Changing a nanobody against MabA

Target, the bacterial 3-oxoacyl-[acyl-carrier-protein] reductase MabA: MTRRTALVTGANGGIGSAVCDRLRAAGVAVRTMDVAGPADVIVDLSADEIPAEATGDVDICVSVAGVVGTFAPAHSMSAKKWSRDIDVNLTGSFRVIQACLPGMRERRFGRIVAISSMAGQLGSPGKVAYAASKAGLHGMIRTIAIENCSLGITANCVLPGMIATPPVLALPEADQERIRAAVPSGRFGRPDEVADLVAFLARDASGYITAQEIGIDGGLQLNSLYVGPTRTGRADG

Starting nanobody, numbered sequentially along the chain: QVQLQESGGGLVQAGGSLRLSCAVSGITIKYADMYWYRQAPGKQRELVAIINPEGDTDYADSAKGRFTISRDNTKNTVYLQMDNLKPEDTAVYYCNAQLVPFSYWGQGTQVTVSS

The predicted pose of the binder on its target:
């Protein structure tokens, strides 16, 4: 049995670190990549050359790296702020995935998973560049998938909703509760829940799942006005 | 409770300088986009300066070259250094923190620039 090698970008973030843990638990050799240490490869995806030795033997490429750019309404979003989200989230993801493809094609095996966002599908007020950069992944991944599917390579997007990461958990508890109330499941997702889905898509046995955009959002995309009794069960009226 | 307390405003002659501070409690600014806005009487509130968690900044055209936004995450405080002040800079200055999806506002500090 040949041990698989995974490359995980954004490996130090909440989702990235959970993905690394889950893949290691599955017996996968994990190479980490991040803009800052600790990581096996320290690279700024918006600026730096990607070392050839980092990507040539990669069987599983998980693109997690990204930024949430400055909050601003679309009419006042500067070109610099717009470009930063595009350069990191979209162009940077493409560069890493592109670098992995020749080896995957030669070996006739590959699992590509890009972490997008529900904001890429639904939009998000104040985050026009972020939403555009994440939506761009969907067309990119579909194209890569269809170009390479005859070679045993799959490519999929995972679209998380509200995940309990450090910035979210730093909010005041009342504000966290407001977010949880907007999620139909009534809670944040956990980084390890996202990681389980990534690991599932990365399996050898997952070869028929490709070109998909898979939401993991507790039902957030179907958030609707609740017009029935309150969740507390009070029926005073 | 989240509180943003601006200070450092006052009366200054044209050409002078002021340094505004925004002390934040109830949240950490480590993950927040921080803003300074201003509002003159009878006018709409307008953006002055932005600083994101990584320290990248941006400025309104009226502020470029004269104002500097900075942050000190260890003191949970944001600053606006205002140099070469002009009478048209007279306004109430507001600190704002964005920790998506929430927005938190200070009460404002008056800056008055005499000619």

Nothing here has been measured; every structure and every effect on binding is a model's prediction.

1. The nanobody's Ser103, in CDR3, makes no lasting contact with MabA. Does S103Q compromise recognition of the target? Result: No, predicted recognition is about the same. Gln103 reaches the target's Phe71, while the nanobody's Ile50 and Leu99 pick up MabA's Lys81 and Ala170, respectively. Added contacts need not add up to a benefit, and the starting design remains the current lead.

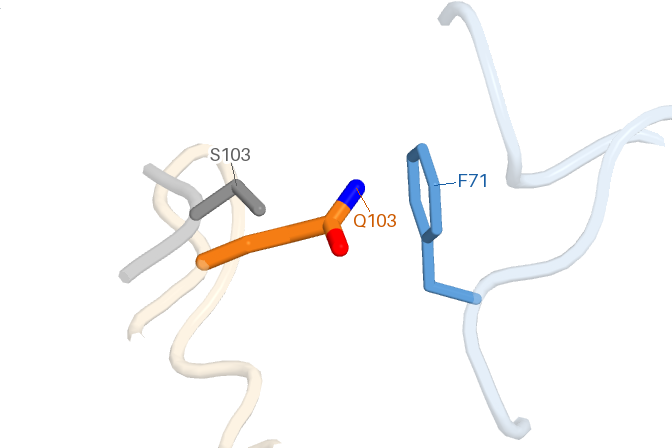
S103Q beside MabA's Phe71, with the old side chain in gray, the new one in orange and the target in blue. Here and below, any dashes link polar atoms that lie close in one sampled model; the discussion ignores those that don't recur across predictions.

2. Val100, in CDR3, rests against the target's Phe71 and Lys127. Could you say whether V100N is a favourable change for binding? Result: Yes, it is predicted to be favourable, and this variant becomes the current lead. The polar Asn100 only grazes MabA's Leu171, so the contacts do not explain the gain.

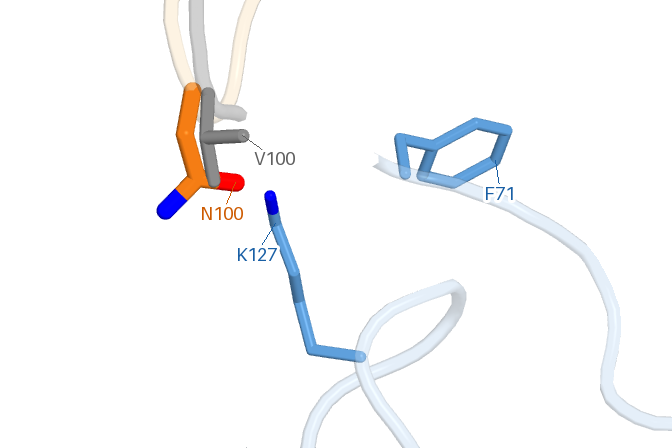
V100N with the target's Phe71 and Lys127.

3. Tyr31, in CDR1, lies against Pro166, Pro167 and Ala170 on a target helix. In which direction does Y31A shift affinity? Result: Downward; predicted affinity drops sharply, and the change is discarded. The model can no longer place the nanobody reliably. A likely reason is that alanine's methyl group cannot cover this nonpolar patch as an aromatic ring does.

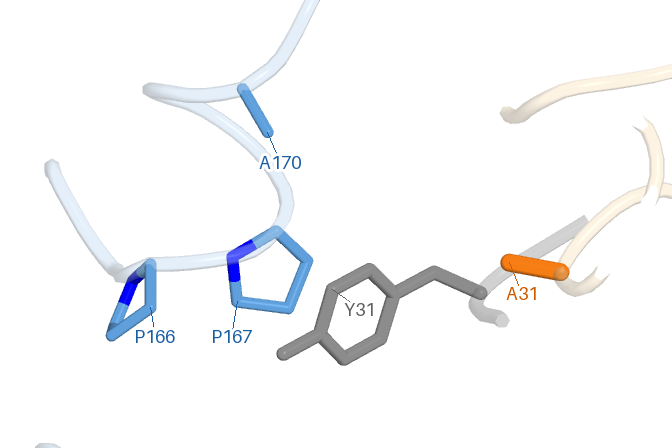
Y31A with the target's Pro166, Pro167 and Ala170.

4. Tyr31 still covers that helix. In CDR2, Asn52 hydrogen-bonds to MabA's Thr70, and Asp56 has a backbone hydrogen bond with MabA's Lys81. How, do Y31F, N52E and D56F together change binding? Result: They boost predicted binding, and all three enter the current lead. Phe31 keeps the helix contacts, suggesting that the hydroxyl is dispensable. Glu52 forms salt bridges with the target's Lys81 and Arg84, and Phe56 lies along those two residues and Lys80, although the nanobody's Asp33 loses a hydrogen bond to the target's Phe71 backbone. Lysine and arginine offer charged tips to an acid and hydrocarbon stems to a ring, which may explain the gain, but no single change can be credited.

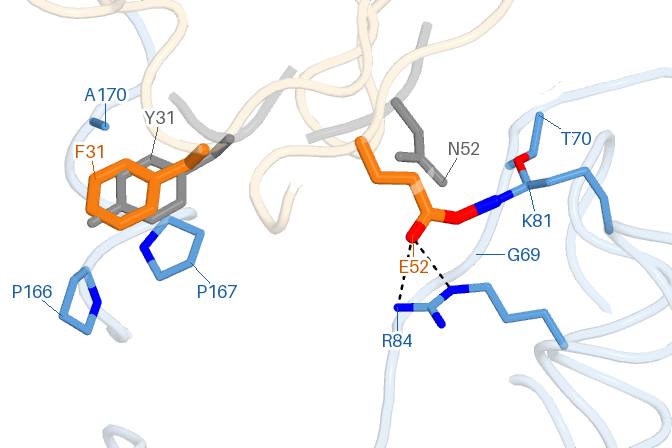
Y31F and N52E with target residues including Thr70, Lys81, Arg84, Pro166, Pro167 and Ala170.

5. Phe56 contacts the target's Lys80, Lys81 and Arg84, and its CDR2 neighbour Asp58 hydrogen-bonds to MabA's Ser78 and touches Lys80. In CDR3, Phe102 nestles among MabA's Leu171, Asp175, Arg178 and Ile179. Is it true that F56I, D58Y and F102W would leave binding unaffected? Result: No, computed binding drops steeply, and the current lead stands. No dependable bound arrangement emerges. The larger rings at 58 and 102 may not fit, or the ring at 56 may be missed; this variant cannot tell us which.

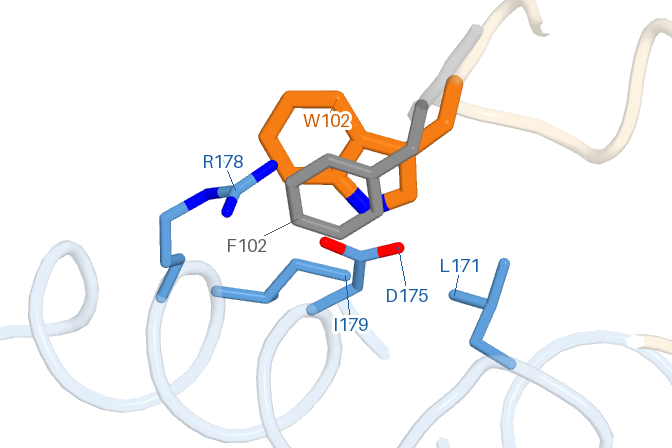
F102W with the target's Leu171, Asp175, Arg178 and Ile179.

6. Consider Phe56 alone, lying along MabA's Lys80, Lys81 and Arg84. Can the F56Q variant out-bind the current lead? Result: No, it is predicted to fall short, so Phe56 stays. Gln56 trades the ring's broad contact for a hydrogen bond to Arg84. The nanobody's Asp58 gains a salt bridge to Lys80 but loses its bond to the target's Ser78, and its neighbour Thr57 loses a backbone hydrogen bond to Lys80. Covering this basic helix appears to be worth more than the new polar contacts.

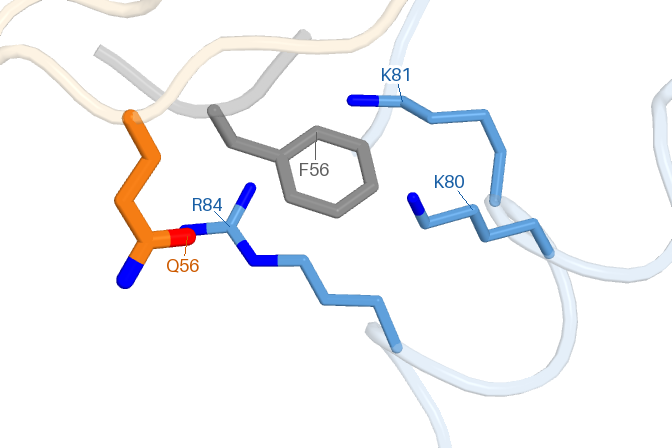
F56Q with the target's Lys80, Lys81 and Arg84.

7. Tyr35, in CDR1, touches MabA's Thr70 and hydrogen-bonds to the backbone of its Phe71. Phe56 covers the basic helix, and Leu99, in CDR3, meets the target's Ala170 and Leu171. Do Y35F, F56L and L99Y compromise recognition? Result: Yes, modelled recognition is compromised, and none is kept. Phe35 and Leu56 only brush the target, while Tyr99 contacts MabA's Pro167 and Leu171 and hydrogen-bonds to the Pro167 backbone. Losing the hydroxyl at 35 and the ring at 56 plausibly outweighs the new contacts, though the effects cannot be separated.

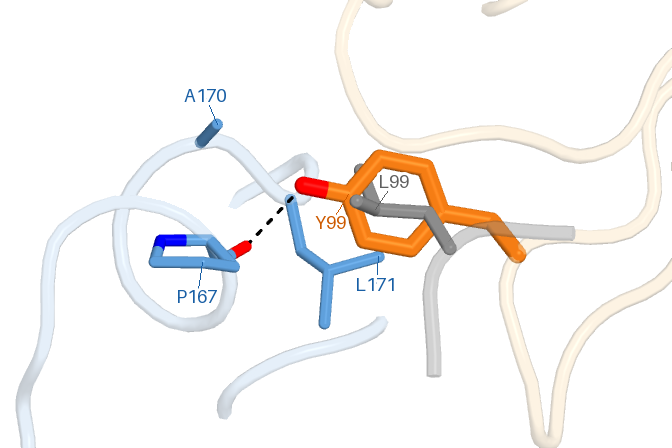
L99Y with the target's Pro167, Ala170 and Leu171.

8. In the current lead's CDR3, Gln98 leans on the target's Phe71, Asn100 now touches the target's Val68, and Ser103 has no regular partner. Would you call Q98E, N100V and S103Q a favourable combination? Result: Yes, the prediction is favourable, and this becomes the current lead, with valine restored at 100. Glu98 forms a salt bridge with MabA's Lys127, while Val100 and Gln103 make only glancing contacts. The charge pair is a plausible cause, since S103Q alone was neutral and asparagine earlier beat valine, but Q98E is not tested by itself.

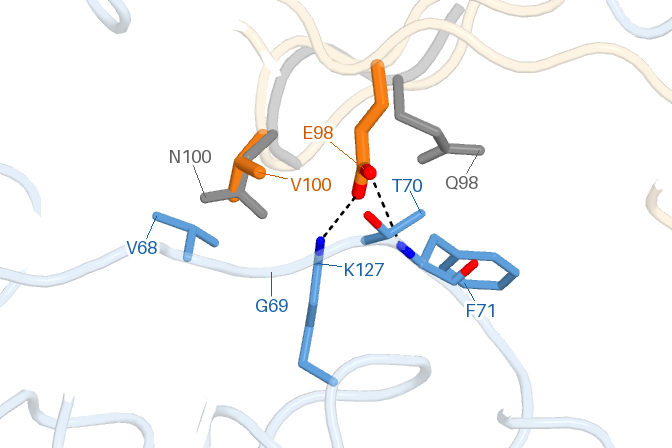
N100V and Q98E with the target's Val68, Gly69, Thr70, Phe71 and Lys127.

9. Asp33, in CDR1, lightly brushes MabA's Gly69, Thr70 and Lys127. Which way does D33W shift affinity? Result: Downward; affinity is expected to drop, and Asp33 stays. Trp33 spreads over the target's Val68, Gly69 and Thr70, while the nanobody's Thr57 loses its backbone hydrogen bond to MabA's Lys80 and Asp58 gains a salt bridge to that lysine. The bulky ring may nudge CDR2 into a poorer fit.

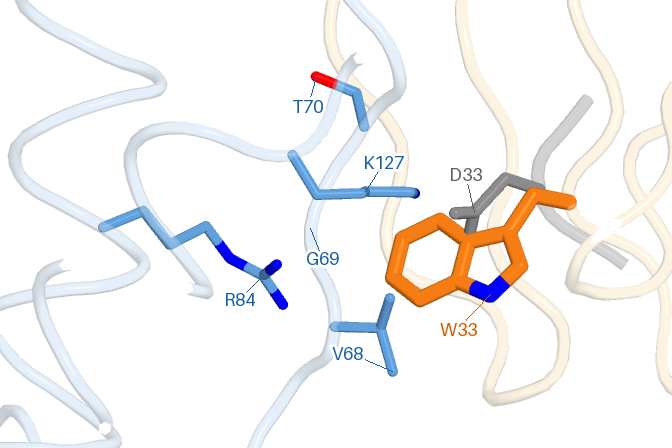
D33W with the target's Val68, Gly69, Thr70, Arg84 and Lys127.

10. Tyr35 sits against MabA's Thr70 and Phe71, bonding to the latter's backbone. In CDR3, Gln103 skims Phe71, and Tyr104 touches the target's Pro172 and hydrogen-bonds to its Asp175. What do Y35K, Q103Y and Y104A do to binding? Result: They severely erode predicted binding and are set aside. The nanobody's placement becomes too uncertain to read contacts from. Removing two hydrogen-bonding tyrosines is a likely cause, though the new ring at 103 could also contribute.

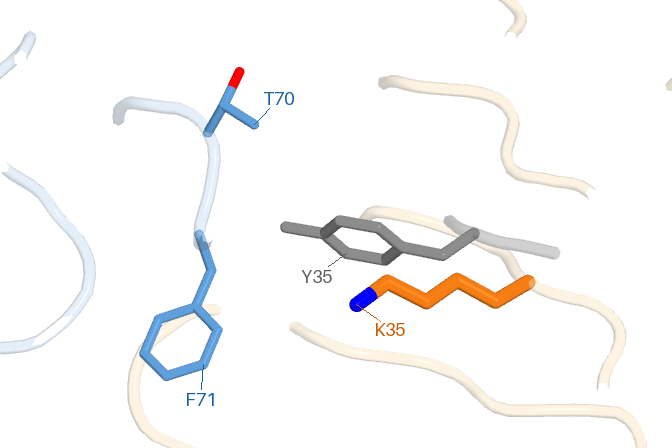
Y35K with the target's Thr70 and Phe71.

11. Now take Tyr104 alone, with its target partners Pro172 and Asp175. Is it true that Y104K would leave binding unaffected? Result: No, predicted binding falls a long way, so the tyrosine is retained. Lys104 makes a salt bridge with Asp175 but also comes close to MabA's positively charged Arg178. That repulsion and the loss of the ring probably cost more than the bridge returns.

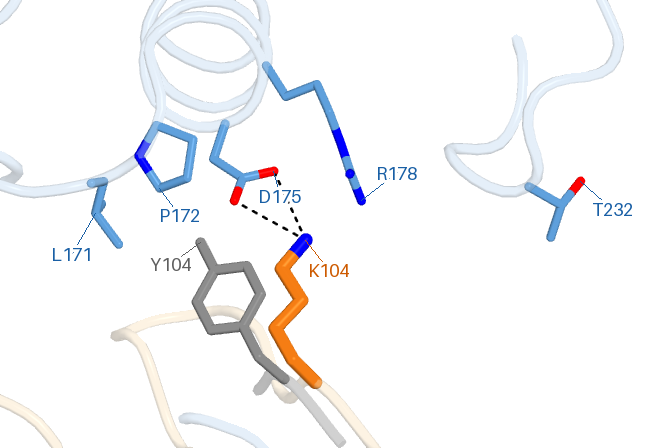
Y104K with target residues including Leu171, Pro172, Asp175 and Arg178.

12. Pro101, in CDR3, contacts Ile179 on a target helix. Can the P101I variant out-bind the current lead? Result: Yes, the model predicts that it can, and it takes over as the current lead. Ile101 keeps the Ile179 contact, and its neighbour Val100 now settles against MabA's Pro167, Val168 and Leu171. Releasing proline's backbone constraint may let the loop fit this hydrophobic surface more closely.

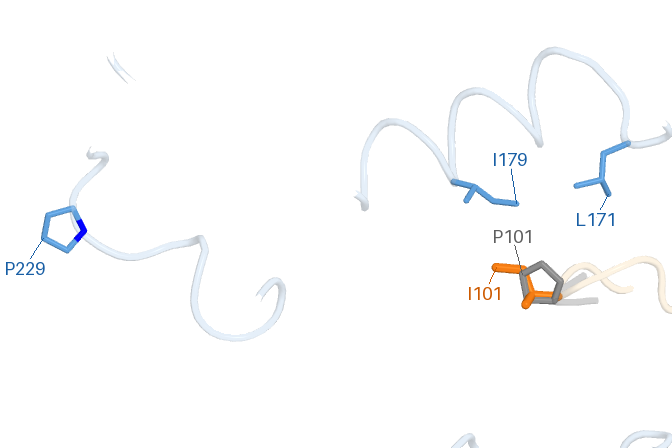
P101I with the target's Leu171, Ile179 and Pro229.

13. Asp33 now touches the target's Thr70. Glu52 contacts Thr70 too and forms salt bridges with MabA's Lys81 and Arg84, close to its like-charged Asp85, while Ile101 meets the target's Ile179. Do D33S, E52G and I101Y compromise recognition? Result: No, computed recognition is essentially unaffected, and the current lead stays. Ser33 keeps the Thr70 contact, Gly52 gives up the salt bridges, and Tyr101 contacts MabA's Met162 instead. Relief from Asp85 may offset the lost bridges, or the other changes may compensate.

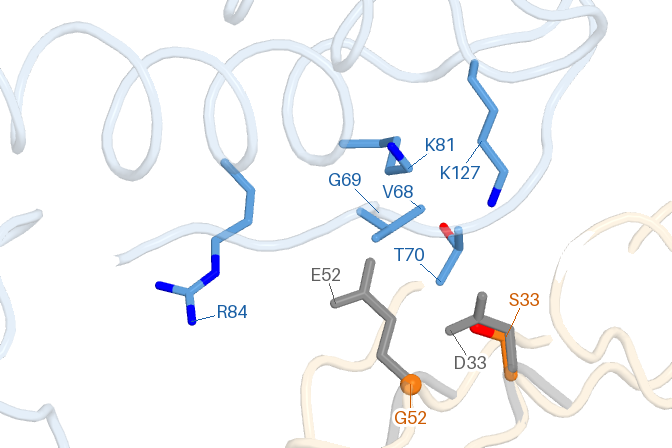
E52G and D33S with target residues including Thr70, Lys81, Arg84 and Lys127.

14. Ile27, in CDR1, rests on the target's Pro172. Could you say whether I27L is a favourable change? Result: It is predicted to be neutral, neither favourable nor harmful, and is not carried forward. Leu27 touches the same proline, suggesting that either aliphatic shape serves.

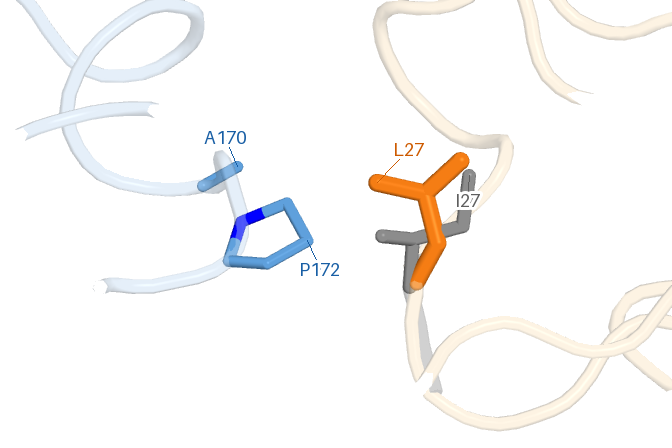
I27L with the target's Ala170 and Pro172.

The best design overall is variant 12, which carries Y31F, N52E, D56F, Q98E, P101I and S103Q. It is predicted to bind far better than the starting nanobody, with a confidently modelled interface.

Final sequence: QVQLQESGGGLVQAGGSLRLSCAVSGITIKFADMYWYRQAPGKQRELVAIIEPEGFTDYADSAKGRFTISRDNTKNTVYLQMDNLKPEDTAVYYCNAELVIFQYWGQGTQVTVSS

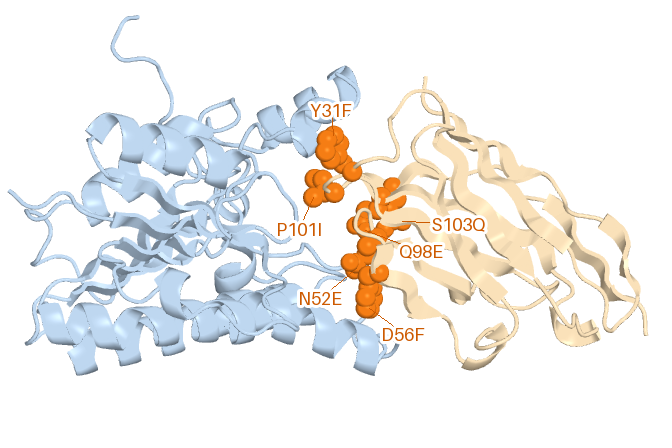
The whole final complex, with MabA in pale blue, the nanobody in pale orange and the side chains that differ from the start as orange spheres.

What, then, does MabA want from a binder? The predictions favour nonpolar cover for its surface from Pro166 to Ile179: an aromatic ring at nanobody position 31, isoleucine or leucine at 27, and isoleucine rather than proline at 101, alongside Leu99, Val100 and Phe102. They also favour phenylalanine at 56 against the target's Lys80, Lys81 and Arg84, and tyrosine at 104 to bond with its Asp175.

With less certainty, because the evidence comes from combined changes, they favour tyrosine at 35 for the target's Phe71 backbone and glutamate at 98 for its Lys127. Glutamate at 52 suits the basic helix but appears replaceable. The predictions argue against shrinking 31 to alanine, giving up the ring at 56, putting tryptophan at 33, or placing lysine at 104, where the target's Asp175 comes with Arg178 beside it.